Nanobody variants against a Streptomyces STAS domain

This site on a STAS domain-containing protein from Streptomyces poses a mixed chemical problem. One helix presents leucine and valine side chains right beside a cluster of arginines, with strands and a loop alongside. A binder has to cover nonpolar surface while accommodating positive charges that are costly to take out of water. All structures and binding outcomes here are computed predictions, and none comes from an assay.

Target sequence: MLTGYSVDGDTLHVILHCNLDITTRAAAALEIEALIRSHGPRRVTVEVPGEEPTSATLSAVLRARRMCRNLGIPLEAVRASTPAQRLFSTNIT

Starting nanobody (VHH): QVQLQESGGGLVQAGGSLRLSCAASGRTFDINAMGWYRQAPGKEREFVATIILGVFTSYADSVKGRFTISRDNAKNTVYLQMNSLKPEDTAVYYCAADTEGKTIFNSERESDYDYWGQGTQVTVSS

Computed backbone of the complex, before any changes:
């Protein structure tokens, strides 16, 4: 799985585990779309790795943003920025 | 249609700080990236900083460590915090927006930004 997720009320939090490349971009975009369809959220956040994003990562997030715009729901990108945040993510599993 | 309005320019002493704002209006949810360019007298316009999707930042080497770009999503406003200003930072600063997604390939290419503000003057005195 290229993504993890959690649901908090009406918000779907999606986590990209690593930067994407040309071979993983489409699969990650489809995973995000499937999560949105299956949970029907009213708001989406996408957490991306804290390192400099590849064009593939940005493209997948933009594709998810367009889907959310078409559904009338907001999407916000969030950058993983600290080792403490990464420890929290791995402890949740 | 997107309109960009810069503010916050002015005269400041070397070593000082200044915060520029760029407010976007119109079809703002189409904006994928916002950035700052500057043009000094007799020079070509140069890249300063950009923020993509509100979170991914890039800076020109000449401003790294001194300038910080940020976005307030609720207000559709991008800020440029300029610290440790030098006389060579004197320029007209322009806000720019990308609504077509072209900046994901090269965030420093000015032709990939399709909307521009009027500019705000920053003057750093010695």
């Amino acid at each position: 799985m290229l993504t993890g997720y959690s649901v908090d009320g009406d918000t779907l939090h999606v986590i990209l585990h690593c930067n994407l490349d040309i071979t993983t971009r489409a699969a990650a975009a489809l995973e995000i779309e499937a999560l949105i369809r299956s949970h029907g959220p009213r708001r989406v956040t996408v957490e991306v790795p804290g390192e400099e994003p590849t064009s593939a990562t940005l493209s997948a997030v933009l594709r998810a943003r367009r889907m959310c715009r078409n559904l009338g729901i907001p999407l916000e990108a969030v950058r993983a920025s600290t080792p403490a945040q990464r420890l929290f993510s791995t402890n949740i599993t | 249609q997107v309109q960009l309005q810069e503010s916050g320019g002015g005269l400041v002493q070397a070593g000082g700080s200044l915060r520029l704002s760029c407010a976007a209006s119109g079809r703002t949810f189409d904006i994928n990236a916002m950035g700052w360019y500057r043009q000094a007298p007799g020079k070509e316009r140069e890249f300063v900083a950009t923020i993509i999707l509100g979170v991914f930042t890039s800076y020109a080497d000449s401003v790294k460590g001194r300038f910080t770009i940020s976005r307030d999503n609720a207000k559709n406003t991008v800020y440029l915090q300029m610290n440790s200003l030098k006389p060579e930072d004197t320029a007209v600063y322009y806000c720019a927006a990308d609504t077509e997604g072209k900046t994901i390939f090269n965030s420093e290419r000015e032709s990939d930004y399709d909307y521009w503000g009027q500019g705000t003057q920053v003057t750093v005195s010695s």

Numbering runs sequentially along each chain and follows no antibody scheme. At the start, the binder's CDR1 loop faces target Arg65 and Arg69, CDR2 spans the nonpolar part of the helix and the adjacent strands, and CDR3 reaches target Leu58, Ser59 and Leu62. Each variant is built on and compared with the working design, meaning the best so far.

1. The substitutions are F29Y, L53Y, I104T and F105Q. Binder Phe29 rests against target Arg69, Leu53 against target Val61 and Leu62, and Ile104 against target Leu58, Ser59 and Leu62; Phe105 has no steady partner. Predicted binding is reduced. The variant has no reliable placement on the target. Added polarity over nonpolar surface may be responsible, but no substitution is isolated.

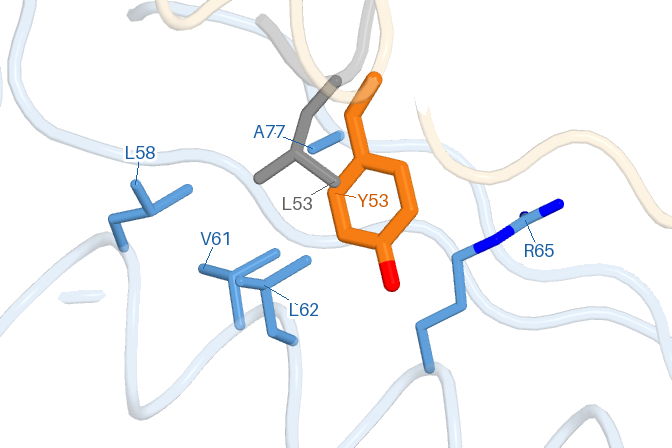
L53Y is shown near target Val61, Leu62 and Arg65, with the old side chain gray, the new one orange and target residues blue. Dashes in these pictures mark polar contacts in a single prediction; the description keeps to bonds found in a majority of the models.

2. L53I and V55G alter CDR2, where Leu53 touches target Val61 and Leu62, and Val55 touches target Ala77 and Arg79. The result is a predicted loss. The binding geometry becomes uncertain. Glycine removes a packing side chain and isoleucine branches closer to the backbone, so either could loosen the fit.

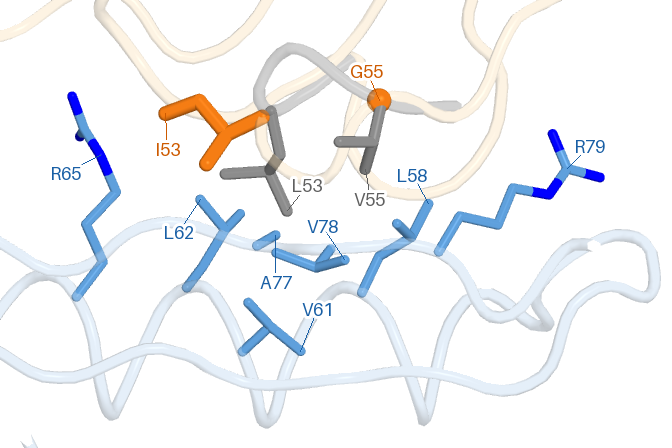
L53I and V55G are overlaid on the earlier pose, near target Val61, Leu62, Ala77 and Arg79.

3. F29E replaces the ring lying against target Arg69, and I52V shortens the side chain touching target Leu58. Predicted binding is weaker. No dependable pose emerges. Glutamate seems compatible with nearby arginines, but it may not repay the packing given up at these positions.

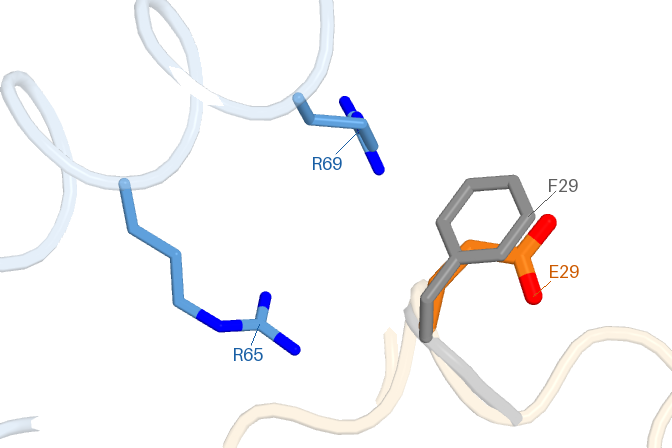
F29E is overlaid on the earlier pose beside target Arg65 and Arg69.

4. This variant combines I31Y, I52Y, L53V and I104L. The backbone of binder Ile31 hydrogen-bonds to target Arg65, while the other residues together cover target Leu58, Ser59, Val61 and Leu62. It is inferior by the score. Its contacts cannot be assigned with confidence. The replacements remain largely hydrophobic, which suggests that shape matters too.

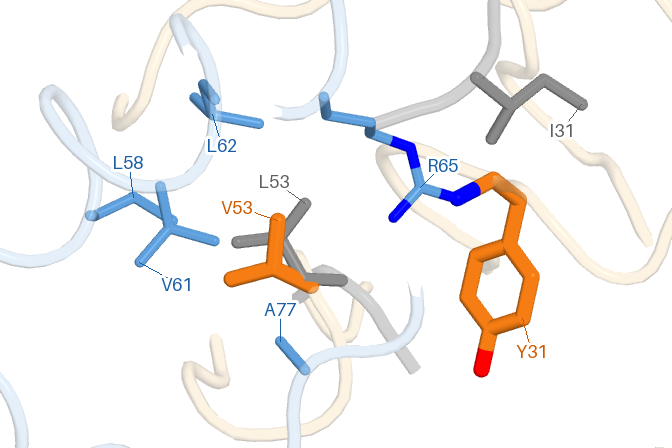
L53V and I31Y appear with target Val61, Leu62 and Arg65.

5. F29E and F105D exchange two binder rings for acids. Phe29 leans on target Arg69, whereas Phe105 makes no lasting contact. Predicted binding is essentially unchanged, and the starting sequence remains the working design. Glu29 keeps the backbone hydrogen bond to target Arg65 but loses the packing, and Asp105 forms a salt bridge with target Arg25. These effects may cancel.

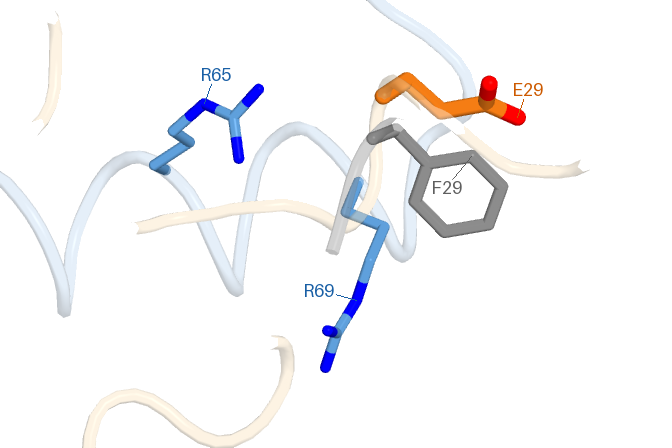
F29E is shown beside target Arg65 and Arg69.

6. L53Y enlarges the residue on target Val61 and Leu62, and T57I changes a CDR2 residue with no regular target partner. The pair is predicted to destabilize the complex. The binder cannot be placed reliably. Tyrosine may be too bulky here, as in variant 1, although neither variant tests it alone.

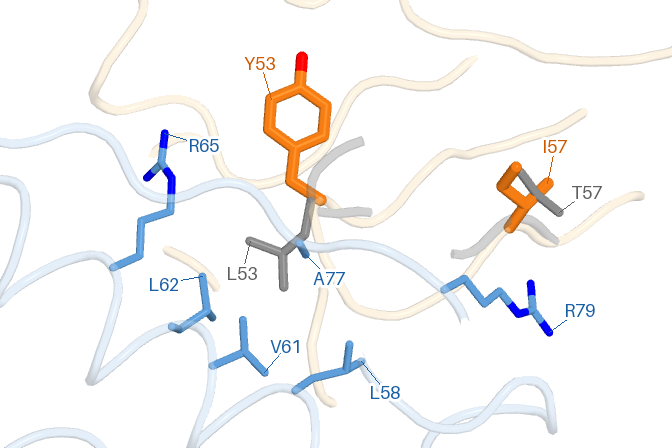
L53Y and T57I are overlaid on the earlier pose, near target Val61, Leu62 and Arg79.

7. N32S and L53G both shrink side chains. Binder Asn32 touches target Leu62 and hydrogen-bonds to target Arg65, while binder Leu53 covers target Val61 and Leu62. Predicted binding is reduced. The pose is unresolved, plausibly because serine reaches less far and glycine offers no side chain to the helix.

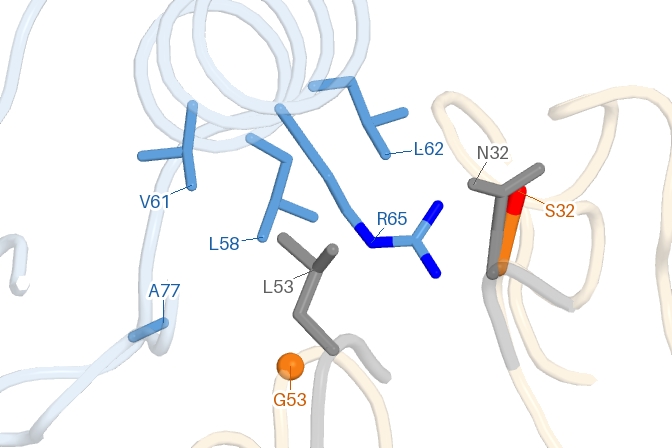
L53G and N32S are overlaid on the earlier pose, near target Val61, Leu62 and Arg65.

8. N32D puts a charge on the residue that meets target Leu62 and Arg65, and I104M replaces the isoleucine on target Leu58, Ser59 and Leu62. Predicted binding is improved, and both substitutions enter the working design. In a shifted pose, Asp32 forms salt bridges with target Arg65 and Arg69, while Met104 has no steady contact. Binder Phe29 trades target Arg69 for Pro74, binder Phe56 trades target Val48 for Thr57, and binder Asp30 loses its bridge to target Arg69. Charge pairing by Asp32 is the likeliest benefit, though it is not isolated.

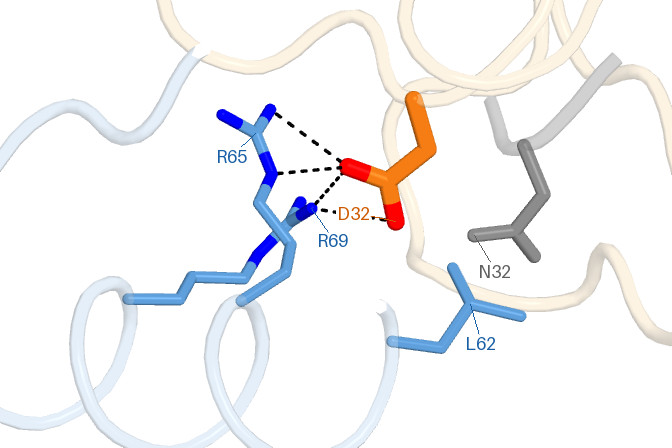
N32D appears with target Leu62, Arg65 and Arg69.

9. I31Q and I52Y replace two binder isoleucines, the first bonded through its backbone to target Arg65 and the second touching target Leu58. A large predicted loss follows. There is no trustworthy pose to interpret. As in variant 4, tyrosine may crowd position 52, or Ile31 may be needed to shape CDR1.

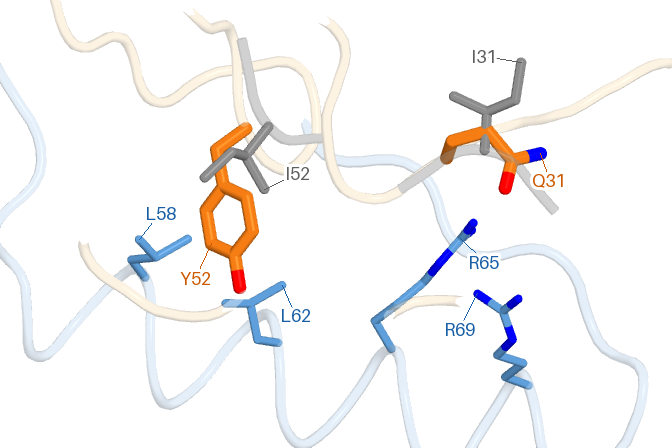
I31Q and I52Y are overlaid on the earlier pose, near target Leu58, Leu62 and Arg65.

10. F56W expands the CDR2 ring that contacts target Pro53, Thr57, Leu58 and Val61, and T99V changes a CDR3 residue grazing target Arg69. Predicted binding is weaker. Trp56 meets target Pro53, Ser55 and Leu58, and Val99 has no consistent partner. The larger ring may sit less snugly, since it gives up target Thr57 and Val61.

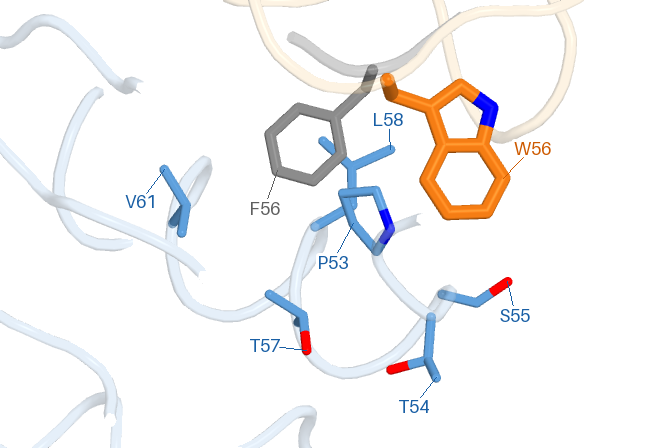
F56W is shown among target Pro53, Ser55, Thr57, Leu58 and Val61.

11. F56Y adds a hydroxyl to that same ring on target Pro53, Thr57, Leu58 and Val61, and M104V replaces a methionine lacking steady contact. The variant is superior by the score and becomes the working design. Tyr56 lies against target Glu52, Pro53 and Leu58, and Val104 against target Leu58 and Ser59. Binder Phe29 and Asp30 regain target Arg69, although binder Ile52 and Phe105 leave target Leu58. Valine may restore a compact fit to the helix, and tyrosine may suit the polar loop edge; their shares are unknown.

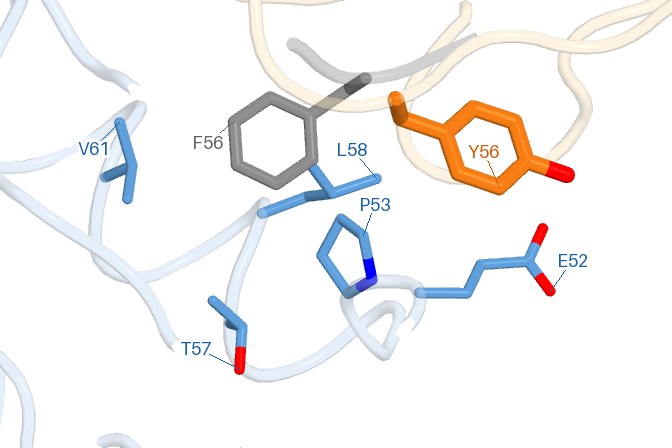
F56Y appears with target Glu52, Pro53 and Leu58.

12. V55Q and T57N introduce amides into CDR2. Binder Val55 nestles among target Val48, Pro53, Ala77, Val78 and Arg79, with a backbone hydrogen bond to the last, while binder Thr57 has no stable contact. Predicted binding is much weaker. No convincing pose remains. Glutamine is probably too long and polar for the valine's niche, though T57N may contribute.

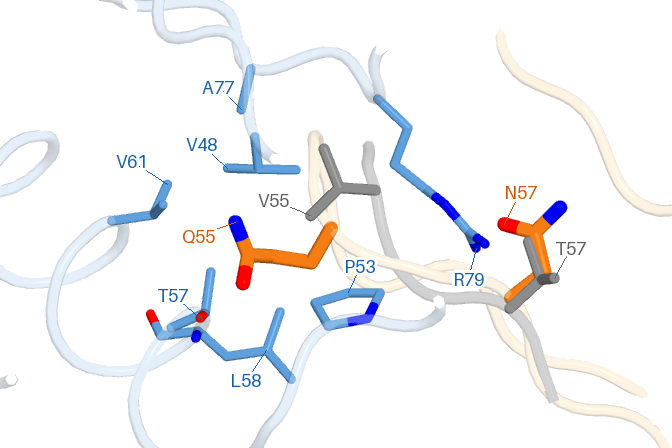
V55Q and T57N are overlaid on the earlier pose, near target Val48, Pro53, Ala77 and Arg79.

13. F29E removes the ring now touching target Arg69, Ile73 and Pro74, and V104T places a hydroxyl in the side chain on target Leu58 and Ser59. Together they are predicted to destabilize the complex. The pose moves, Glu29 retains only its backbone bond to target Arg65, and Thr104 just brushes target Leu62. Binder Asp30 also loses its salt bridge. Uncompensated loss of packing is a plausible cause.

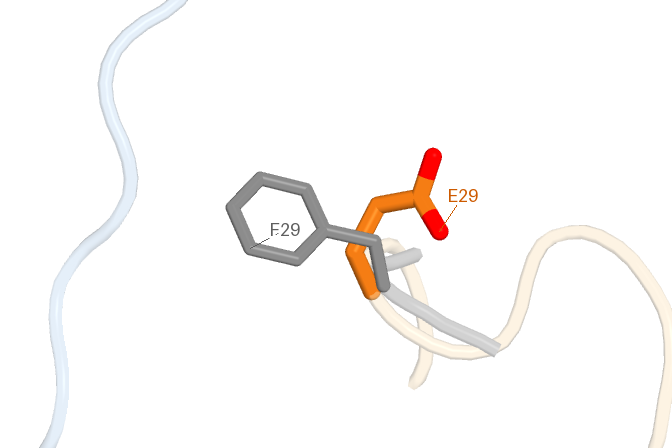
F29E is shown with the old binder laid onto the new pose and no target residue near enough to draw.

14. The substitutions are F29E, M34V, K102R and F105D. Binder Phe29 covers target Arg69, Ile73 and Pro74, Phe105 skims target Ser55, and Met34 and Lys102 have no steady partners. This is a predicted gain, and all four are carried forward. Asp105 hydrogen-bonds to target Ser55, Glu29 keeps the backbone bond to target Arg65, and binder Ile52 returns to target Leu58. Val34 and Arg102 make no lasting contact. The new bond and added negative charge may help, but the contacts do not fully explain why the same acids are neutral in variant 5.

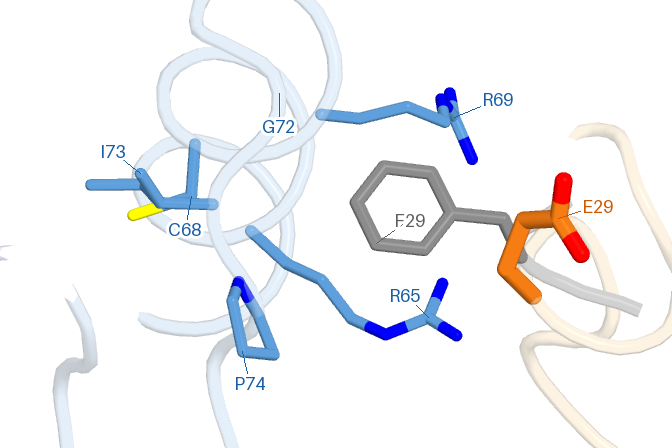
F29E appears with target Arg65, Arg69, Ile73 and Pro74.

15. This variant carries D32F, Y56F, T103G and V104L. Binder Asp32 pairs with target Arg65 and touches Leu62 on the same helix, and Tyr56 meets target Glu52, Pro53 and Leu58. Binder Val104 contacts target Ser55 and Leu58, while Thr103 has no regular partner. Predicted binding is greatly reduced. Phe32 keeps target Leu62 but cannot form the salt bridge. Phe56 and Leu104 still pack on the target, yet binder Leu53 and Val55 each shed contacts. The missing charge pair is a likely contributor.

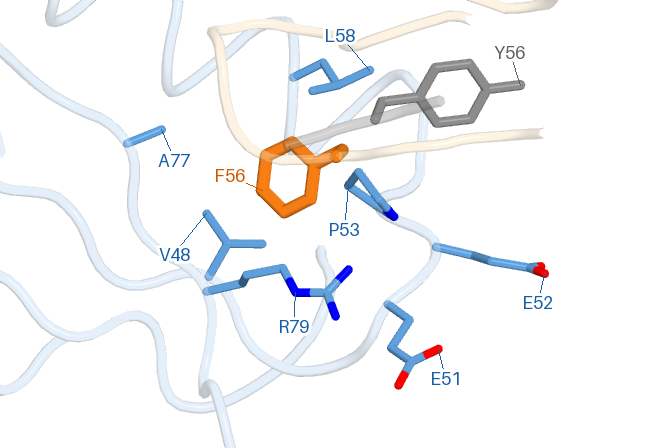
Y56F is shown among target Val48, Glu52, Pro53, Leu58 and Arg79.

16. D32L, L53V, T57V and E100D span all three binding loops. Binder Asp32 bridges to target Arg65, Leu53 covers target Leu58, Val61 and Leu62, Thr57 grazes target Glu52, and the Glu100 backbone bonds to target Arg66. The variant is far inferior by the score. Leu32 touches only target Leu62, Val53 makes merely glancing contacts, Val57 has no steady partner, and Asp100 preserves the backbone bond. Losing both the salt bridge and close helix packing probably accounts for much of this.

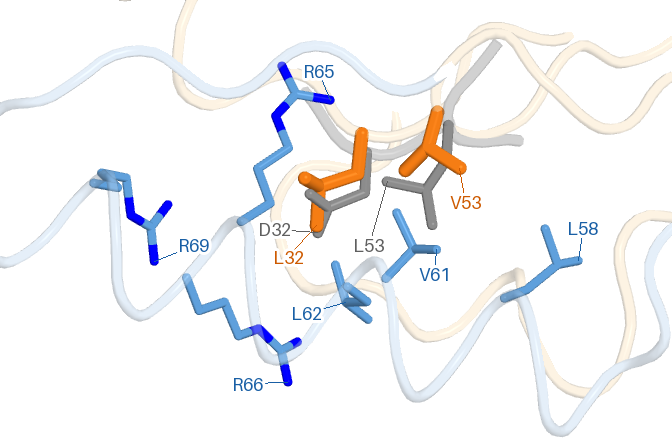
L53V and D32L appear with target Leu58, Val61, Leu62 and Arg65.

17. D30E lengthens the acid paired with target Arg69, and I52E puts a charge where isoleucine touches target Leu58. The predicted loss is large. The binder's placement becomes uncertain. Burying a carboxylate against leucine seems the greater cost, although the longer Glu30 could also misalign its salt bridge.

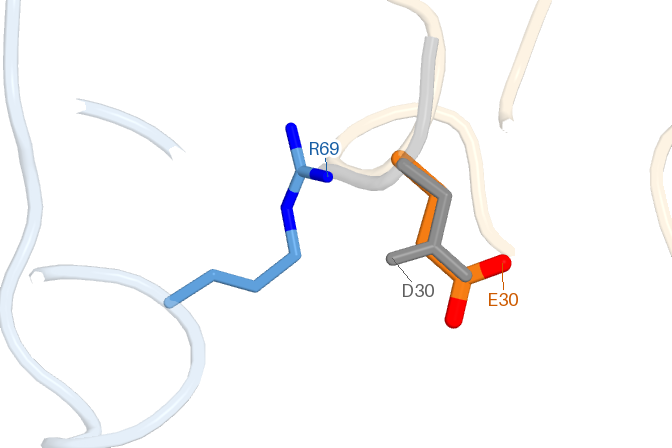
D30E is shown beside target Arg69.

18. E29D and D30P change neighbors in CDR1, where the Glu29 backbone bonds to target Arg65 and Asp30 pairs with target Arg69. Predicted binding is weaker. Asp29 bridges to both arginines and the Pro30 backbone bonds to target Arg65, but binder Ile31 loses its backbone bond and binder Arg27 approaches both positive charges. Repulsion and a reshaped loop may outweigh the new salt bridges.

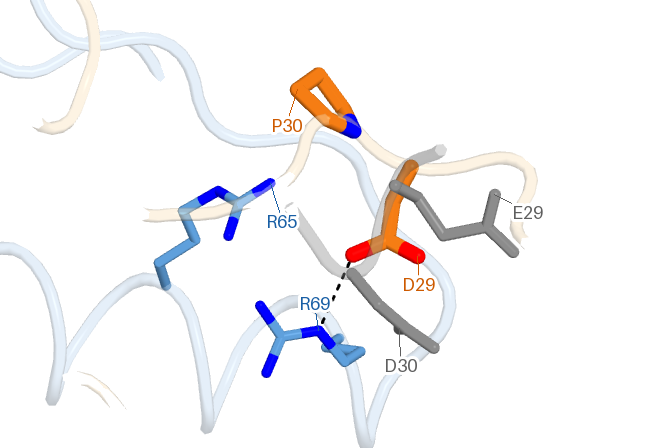
E29D and D30P appear with target Arg65 and Arg69.

19. The substitutions are D32F, V34M, V104L and D105F. Binder Asp32 meets target Leu62 and Arg65, Val104 touches target Leu58, and Val34 has no steady contact. Both Asp105 and the Val104 backbone hydrogen-bond to target Ser55. The combination is predicted to destabilize the complex strongly. Phe32 rests on target Leu62, Leu104 on target Ser55, Leu58 and Ser59, and Phe105 on target Ser55, while Met34 stays unengaged. Nonpolar bulk apparently cannot replace the lost salt bridge and hydrogen bonds.

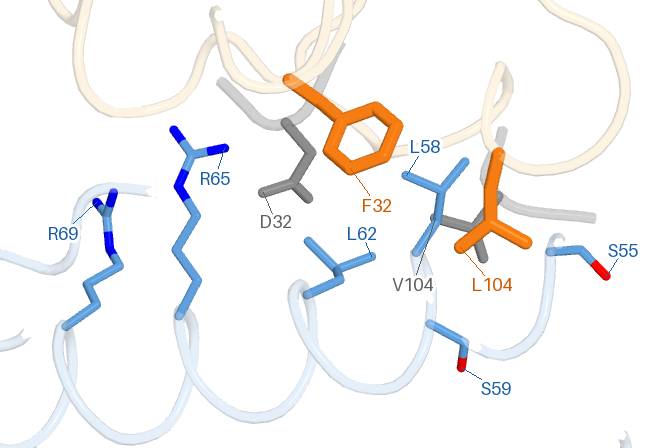
V104L and D32F are shown with target Ser55, Leu58, Leu62 and Arg65.

The best design overall is variant 14, whose predicted binding is far stronger than that of the starting nanobody and whose interface is confidently modelled. It differs from the start by F29E, N32D, M34V, F56Y, K102R, I104V and F105D.

Final sequence: QVQLQESGGGLVQAGGSLRLSCAASGRTEDIDAVGWYRQAPGKEREFVATIILGVYTSYADSVKGRFTISRDNAKNTVYLQMNSLKPEDTAVYYCAADTEGRTVDNSERESDYDYWGQGTQVTVSS

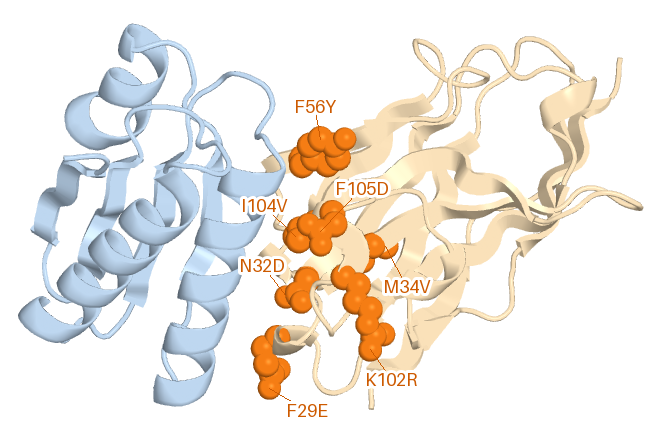
The whole final complex shows the target in pale blue, the binder in pale orange and the side chains that differ from the start as orange spheres.

Against this target, the predictions favor a closely fitted nonpolar center flanked by acids and hydrogen bonds. At the arginine end of the helix, they favor binder Asp32 against target Arg65 and binder Asp30 against target Arg69. Backbone bonds add support, from binder positions 29 and 31 to target Arg65 and from position 100 to target Arg66. Every variant with a hydrophobic residue at binder position 32 shows a large predicted loss, while glutamate at 29 appears in gains and losses alike.

In the center, the favored binder residues are Ile52 on target Leu58, Leu53 across target Leu58, Val61 and Leu62, and Val55 against the target strands. Around them, the best predicted combination has Tyr56 at the target loop, a compact Val104 on the helix, and Asp105 bonded to target Ser55.

Because substitutions always come in groups, each preference is an inference. With that limit, the predictions argue against resizing binder positions 52, 53 and 55 or making them polar, against tryptophan at 56, and against CDR1 changes that bring a positive charge toward the target's arginines.